# Mutational analysis of a minibinder for a nucleotidyltransferase domain

A lysine at the end of a helix, just before a short loop and a proline, was the most distinctive residue of the site examined here. The site, which also included leucines and partly acidic strands, belonged to a nucleotidyltransferase domain-containing protein from the TACK group. All structures and binding effects described below were computed, and none was measured.

Target sequence: MEVVRRRAAERRRVVEEARRWASSLSFKATAILVGSYARGDFNKWSDVDVLLITGELGGGPLERLRKVEAPPGYEVIVWTPEEFALLLKKGNPLALEAARSGVFLRDDYGLSSSPELRARSESPGSGSAKRVRSEA

The binder had 69 residues, with two helices joined by a loop.

Starting sequence: MSEELKILYKEREILHKLIKAQLKIVQKIIRSGFKTVSEEEYELQKKILEFLMYVSLKVLDKIEEAEKQ

Co-folded model of the target and the binder:
Amino acid sequence: MEVVRRRAAERRRVVEEARRWASSLSFKATAILVGSYARGDFNKWSDVDVLLITGELGGGPLERLRKVEAPPGYEVIVWTPEEFALLLKKGNPLALEAARSGVFLRDDYGLSSSPELRARSESPGSGSAKRVRSEA
Amino acid sequence: MSEELKILYKEREILHKLIKAQLKIVQKIIRSGFKTVSEEEYELQKKILEFLMYVSLKVLDKIEEAEKQ
């Protein structure tokens, strides 16, 4: 169906552009696409949401944000690796989203293979949803 | 589940949305090169974001404690 193909092509284009942007950063980083483009439920007004993880920018969250230049339409949040680990452990919604549906754009810290992220990627997180895993 | 836990989950969801909205405000000011607002106004918006993040951590701690029950 043409609508499905156009949406898939648009998502691929956004992911490719985001990967190029992430690769252009001059510091050690893991970058994870989150939000509607990661989930696939985007529309034409959706931001490109990126969780950027780096220990090399210094300062608090807002000072780090000022040091990152991103294209128009990007929404970036900048955590240190330690902040990401803490917030993931505490069940922060953005951290859980990154673990469960995030698309890795760049992964200098190797977080995509970490046991901590894997453990939370399979957790219900909310505590309200019933999970049934059917065996094939 | 407990009524307390249902309220905490709702608070977590609302705080997440508020933080996203506040982040957009702060990012817009930064991207404008501070031409759209005074330094005092920017500092207020920054403090609001910091407060929301602090409250979010407190709600997450309460959820963790309640889920152990």

Each variant was compared with its parent sequence, the best design at that point. Mutations were made only in the binder and were carried forward only where stated.

## Lys20Ser and Ile30Leu

Lys20Ser with Ile30Leu, both in helix 1, gave a far poorer predicted binder. Lys20 had formed salt bridges with target Asp49 and Glu75, while Ile30 had rested against target Leu65 and Arg66. The variant could not be placed reliably. Lost charge pairing or altered branching could have been responsible.

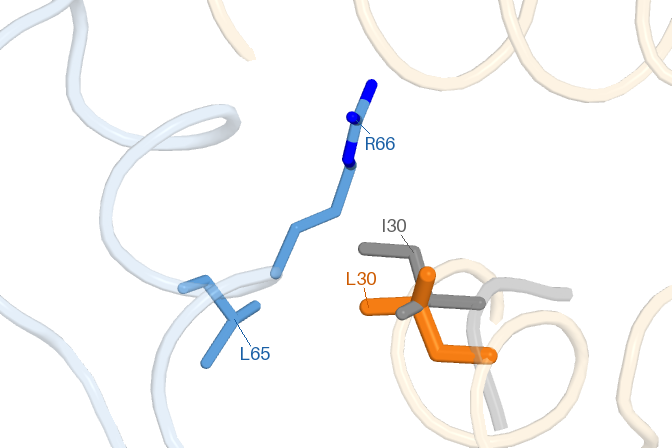
Binder Ile30Leu, with the old side chain in gray, the new one in orange and target Leu65 and Arg66 in blue. Only one of the repeated predictions is pictured each time, with dashes for its possible hydrogen bonds; the text follows the consensus of the predictions, so the two can differ.

## Leu60Phe

The calculation strongly disfavored Leu60Phe in helix 2. Leucine had lain against target Lys90 and Asn92, but no dependable complex emerged with phenylalanine. The rigid ring may have been too bulky for this turn in the target.

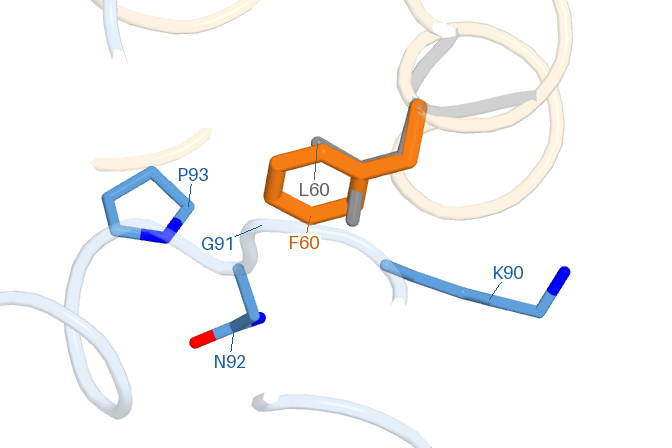
Leu60Phe, overlaid on the parent pose, beside target Lys90 through Pro93.

## Tyr9Phe and Asp61Asn

Together, Tyr9Phe and Asp61Asn were computed to be unfavorable. Position 9, in helix 1, made no consistent target contact with either side chain. In helix 2, the salt bridge from Asp61 to target Lys90 became a hydrogen bond. Losing that charge was the likelier cause, although the mutations were not separated.

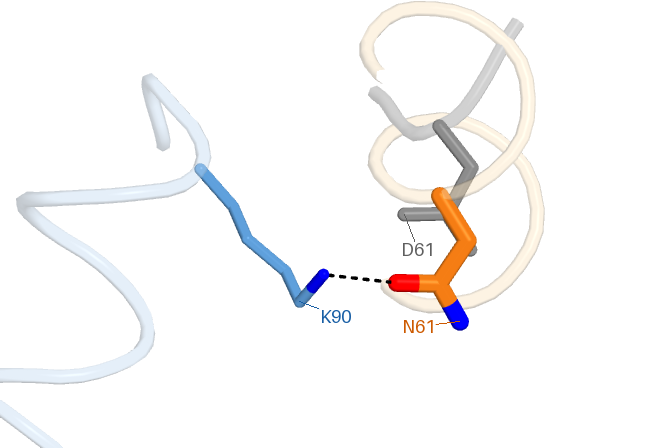
Asp61Asn beside target Lys90.

## Leu60Asp

Leu60Asp produced a much poorer predicted binder. The leucine's packing against target Lys90 and Asn92 gave way to an uncertain binding arrangement, even though aspartate can pair with lysine. Taken with the phenylalanine result, this suggested a need for a nonpolar side chain of moderate size.

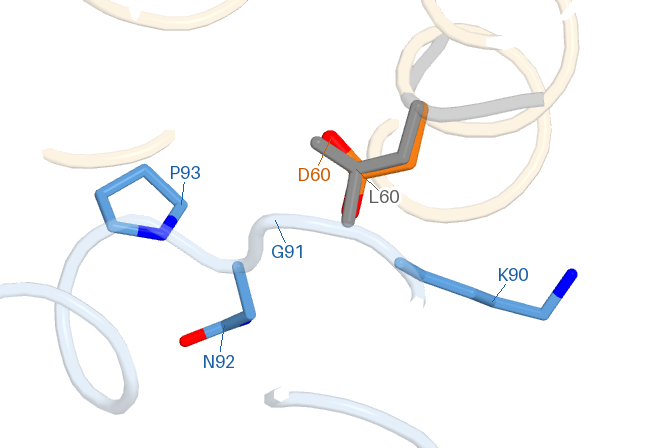
Leu60Asp, overlaid on the parent pose, beside target Lys90 through Pro93.

## Leu57Met

Leu57Met, in helix 2, was favored by the calculation and entered the parent sequence. Leucine had only grazed target Leu87, whereas methionine lightly contacted both Leu86 and Leu87. Its longer, flexible side chain probably reached this hydrophobic patch more easily.

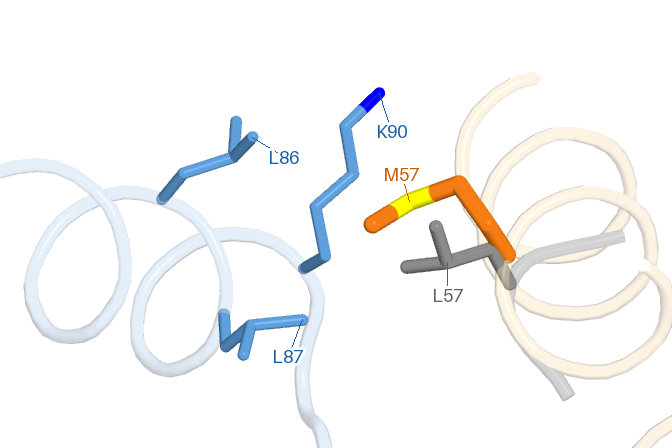
Leu57Met with target Leu86, Leu87 and Lys90.

## His16Ala

With His16Ala in helix 1, the design became a poorer predicted binder. Histidine had covered target Pro93 and Leu94, while alanine reached only Pro93. A salt bridge gained between binder Lys20 and target Asp49 apparently did not offset the reduced packing.

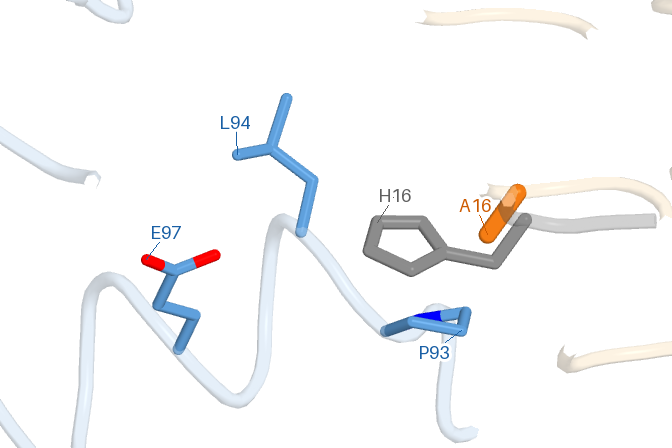
His16Ala with target Pro93, Leu94 and Glu97.

## Gln27Met

Gln27Met, in helix 1, was computed to be unfavorable. Glutamine had contacted target Leu65, Glu75 and Val76 and hydrogen-bonded to the Val76 backbone. Methionine kept only Leu65, although binder Val26 gained contact with target Leu62. The target strand probably needed a polar partner that methionine could not supply.

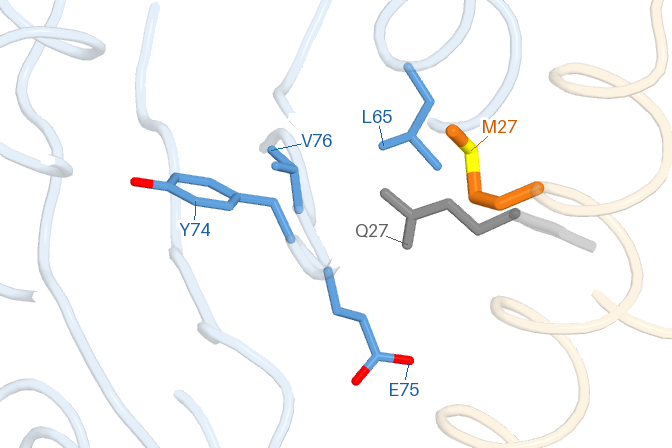
Gln27Met with target Leu65, Tyr74, Glu75 and Val76.

## Glu64Asp

The calculation disfavored Glu64Asp in helix 2. Glutamate had formed a salt bridge with target Lys90, which aspartate scarcely reached. Since the charge was unchanged, shortening the side chain by one methylene group was the likely explanation.

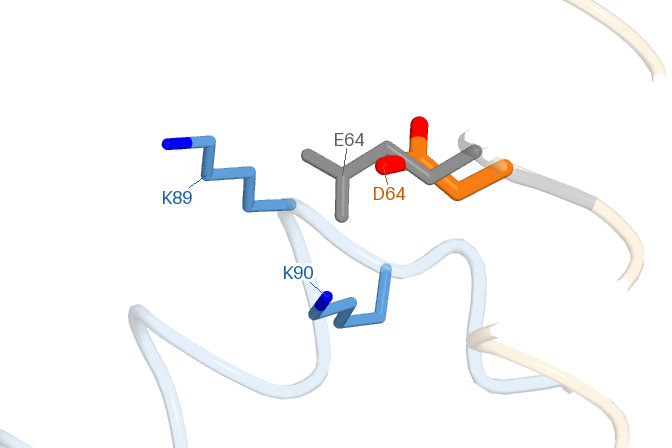
Glu64Asp beside target Lys89 and Lys90.

## Ile30Phe

The Ile30Phe variant was a poorer predicted binder. Isoleucine had spanned target Leu65 and Arg66, but phenylalanine met only Arg66, and binder Phe34 lost its own contact with that arginine. The new ring may have displaced this neighbor while fitting less well itself.

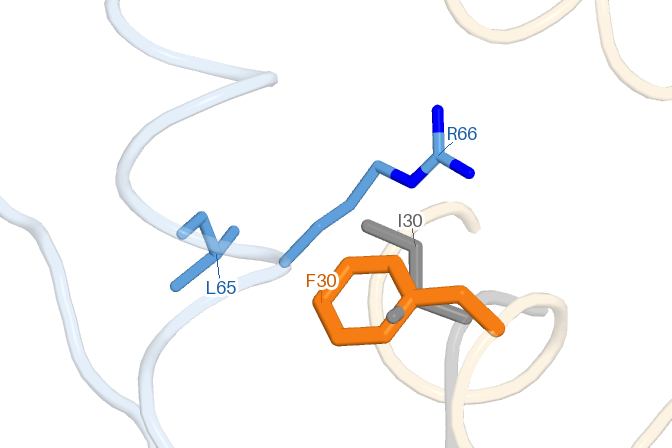
Ile30Phe with target Leu65 and Arg66.

## Gln27Tyr

Gln27Tyr was disfavored by the calculation. Tyrosine kept contact with target Leu65 and Glu75, but its remaining packing and backbone hydrogen bond moved from target Val76 to Tyr74. Binder Lys24 also gained a salt bridge with target Glu75. Both replacements of Gln27 thus gave up the Val76 backbone bond, suggesting that this particular bond mattered.

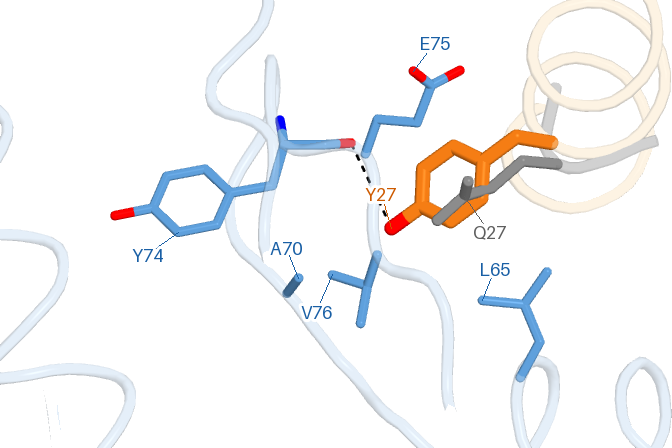
Gln27Tyr with target Leu65, Ala70, Tyr74, Glu75 and Val76.

## Arg12Leu and Phe34Leu

Combining Arg12Leu in helix 1 with Phe34Leu in the loop was computed to be highly unfavorable. Arg12 had leaned on target Pro93, and Phe34 on target Arg66. The variant had no trustworthy modelled position, and the effect could not be assigned to either mutation.

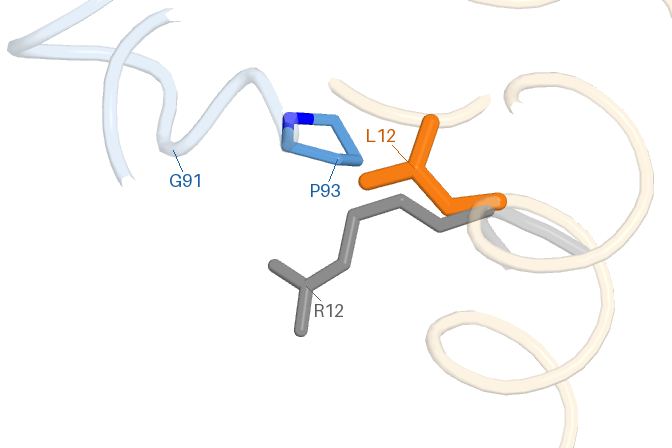
Arg12Leu, overlaid on the parent pose, near target Gly91 and Pro93.

## Glu13Asp and Leu49Glu

Glu13Asp with Leu49Glu gave a better predicted binder, and both joined Leu57Met in the parent sequence. In helix 1, Asp13 brushed target Pro93, whereas Glu13 had lacked a consistent contact. In helix 2, Glu49 preserved the leucine's contact with target Leu62 and added Pro61, presumably through its methylene groups.

Elsewhere, binder Val26 met target Leu62, binder Gln27 hydrogen-bonded to the target Tyr74 backbone, and binder Glu39 formed a salt bridge with target Arg66. Binder Met53 lost contact with target Pro61. The benefit may have come from this wider adjustment, and neither mutation could be credited alone.

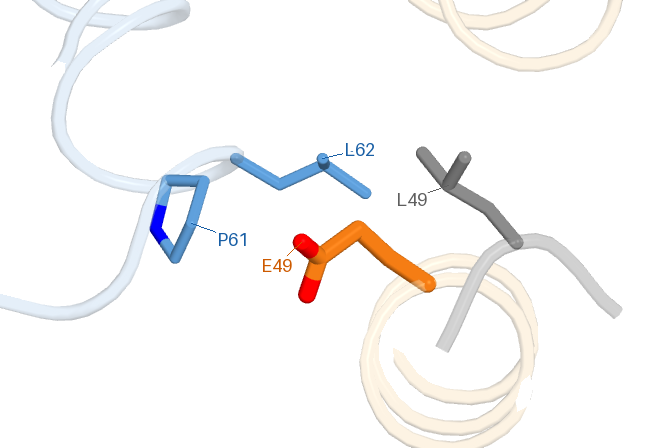
Leu49Glu beside target Pro61 and Leu62.

## Leu23Val and Met57Ala

The pairing of Leu23Val and Met57Ala was strongly disfavored by the calculation. In the parent, Leu23 of helix 1 sat against target Ile77, and Met57 now rested on target Leu86, Leu87 and Lys90. No reliable complex was obtained for the variant, possibly because the shorter side chains removed packing from both helices at once.

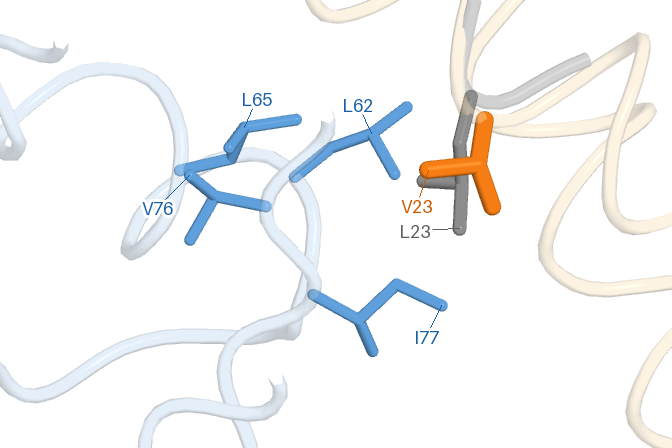
Leu23Val, overlaid on the parent pose, with target Leu62, Leu65, Val76 and Ile77.

## Arg12His

Arg12His yielded a far poorer predicted binder. Arginine had lain against target Pro93, whereas the histidine variant could not be positioned with confidence. A short ring apparently could not stand in for the long, charged side chain.

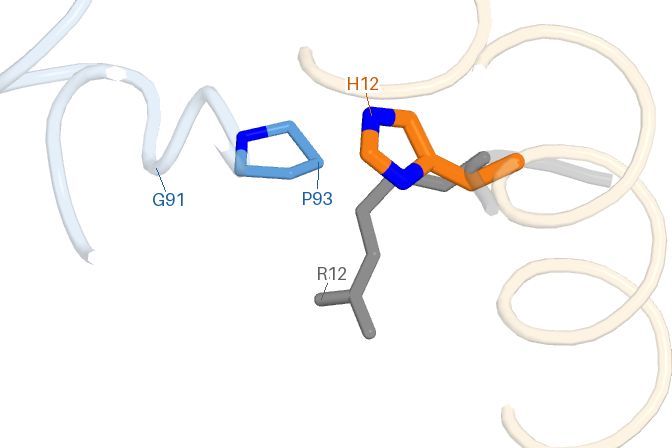
Arg12His, overlaid on the parent pose, near target Gly91 and Pro93.

## Arg12Lys

Arg12Lys was computed to be very unfavorable. Lysine retained both the positive charge and the packing against target Pro93, so the contacts did not explain the result. The variants at this position collectively pointed to a preference for arginine itself, perhaps for its flat guanidinium group.

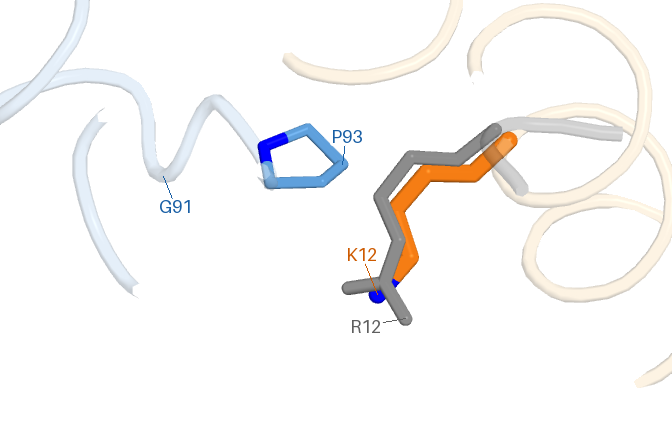
Arg12Lys near target Gly91 and Pro93.

## Leu23His

The calculation favored Leu23His, which was added to the parent sequence. Histidine maintained the leucine's contact with target Ile77, added Glu75 and hydrogen-bonded to the Val76 backbone. Binder Lys24 exchanged packing against target Glu75 for a salt bridge, while binder Arg31 and Tyr42 lost hydrogen bonds to the backbones of target Pro71 and Leu62, respectively. A ring able both to pack and to bond with the strand probably outweighed those losses.

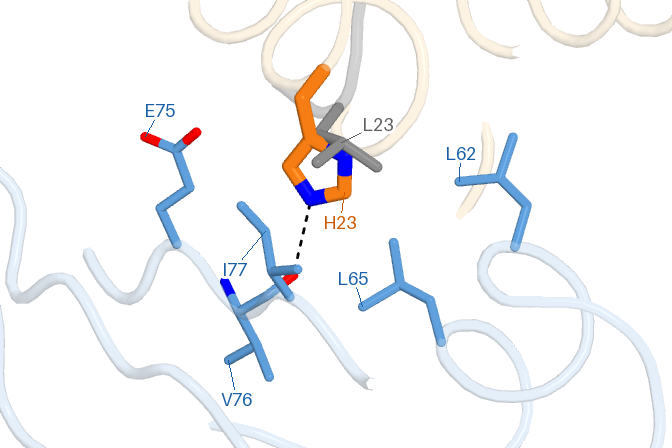
Leu23His with target Leu62, Leu65, Glu75, Val76 and Ile77.

## Asp61Phe

Asp61Phe made the design a poorer predicted binder. The salt bridge to target Lys90 was replaced by a glancing contact. As in the variant containing Asp61Asn, the result was consistent with a preference for negative charge here.

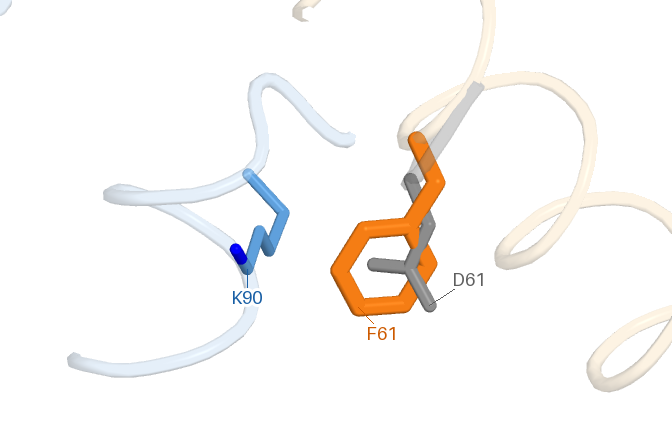
Asp61Phe beside target Lys90.

## The design with Glu13Asp, Leu23His, Leu49Glu and Leu57Met

The best design overall carried these four mutations. It was a far better predicted binder than the starting design, and its interface was modelled with confidence.

Final sequence: MSEELKILYKERDILHKLIKAQHKIVQKIIRSGFKTVSEEEYELQKKIEEFLMYVSMKVLDKIEEAEKQ

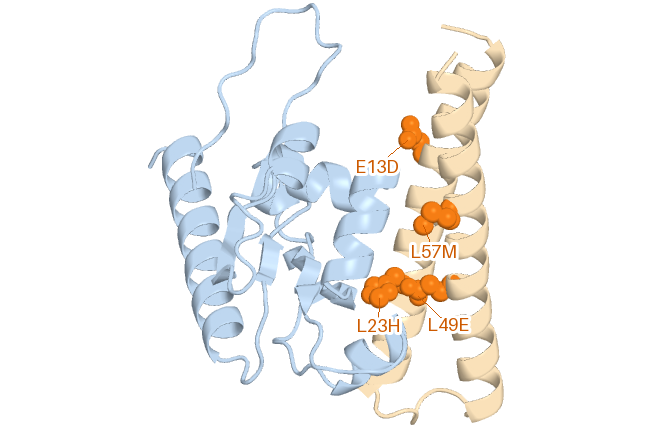
The whole final complex, with the target in pale blue, the binder in pale orange and side chains differing from the start as orange spheres.

## What the predictions favored

Along the target strand from Tyr74 to Ile77, the predictions favored side chains that combined packing with hydrogen bonds to the backbone, notably binder His23 and Gln27, which both bonded to target Val76. Nearby, binder Arg31 bonded to the target Tyr74 backbone and binder Lys24 paired with target Asp47 and Glu75, although neither position was varied.

Around target Lys90, the preferred binder residues were an acidic Asp61, a long acidic Glu64 and an aliphatic Leu60, with flexible Met57 extending to target Leu87. Target Pro93 was best served by binder Arg12 and His16. Binder Ile30 suited target Leu65 and Arg66, while binder Glu49, against target Leu62, was tested and favored only together with Asp13.

The predictions argued against replacing binder Arg12, even with lysine, shortening positions 16 or 64, neutralizing position 61, or giving up the Val76 bond from position 27. They also disfavored phenylalanine at binder positions 30 and 60 and aspartate at position 60.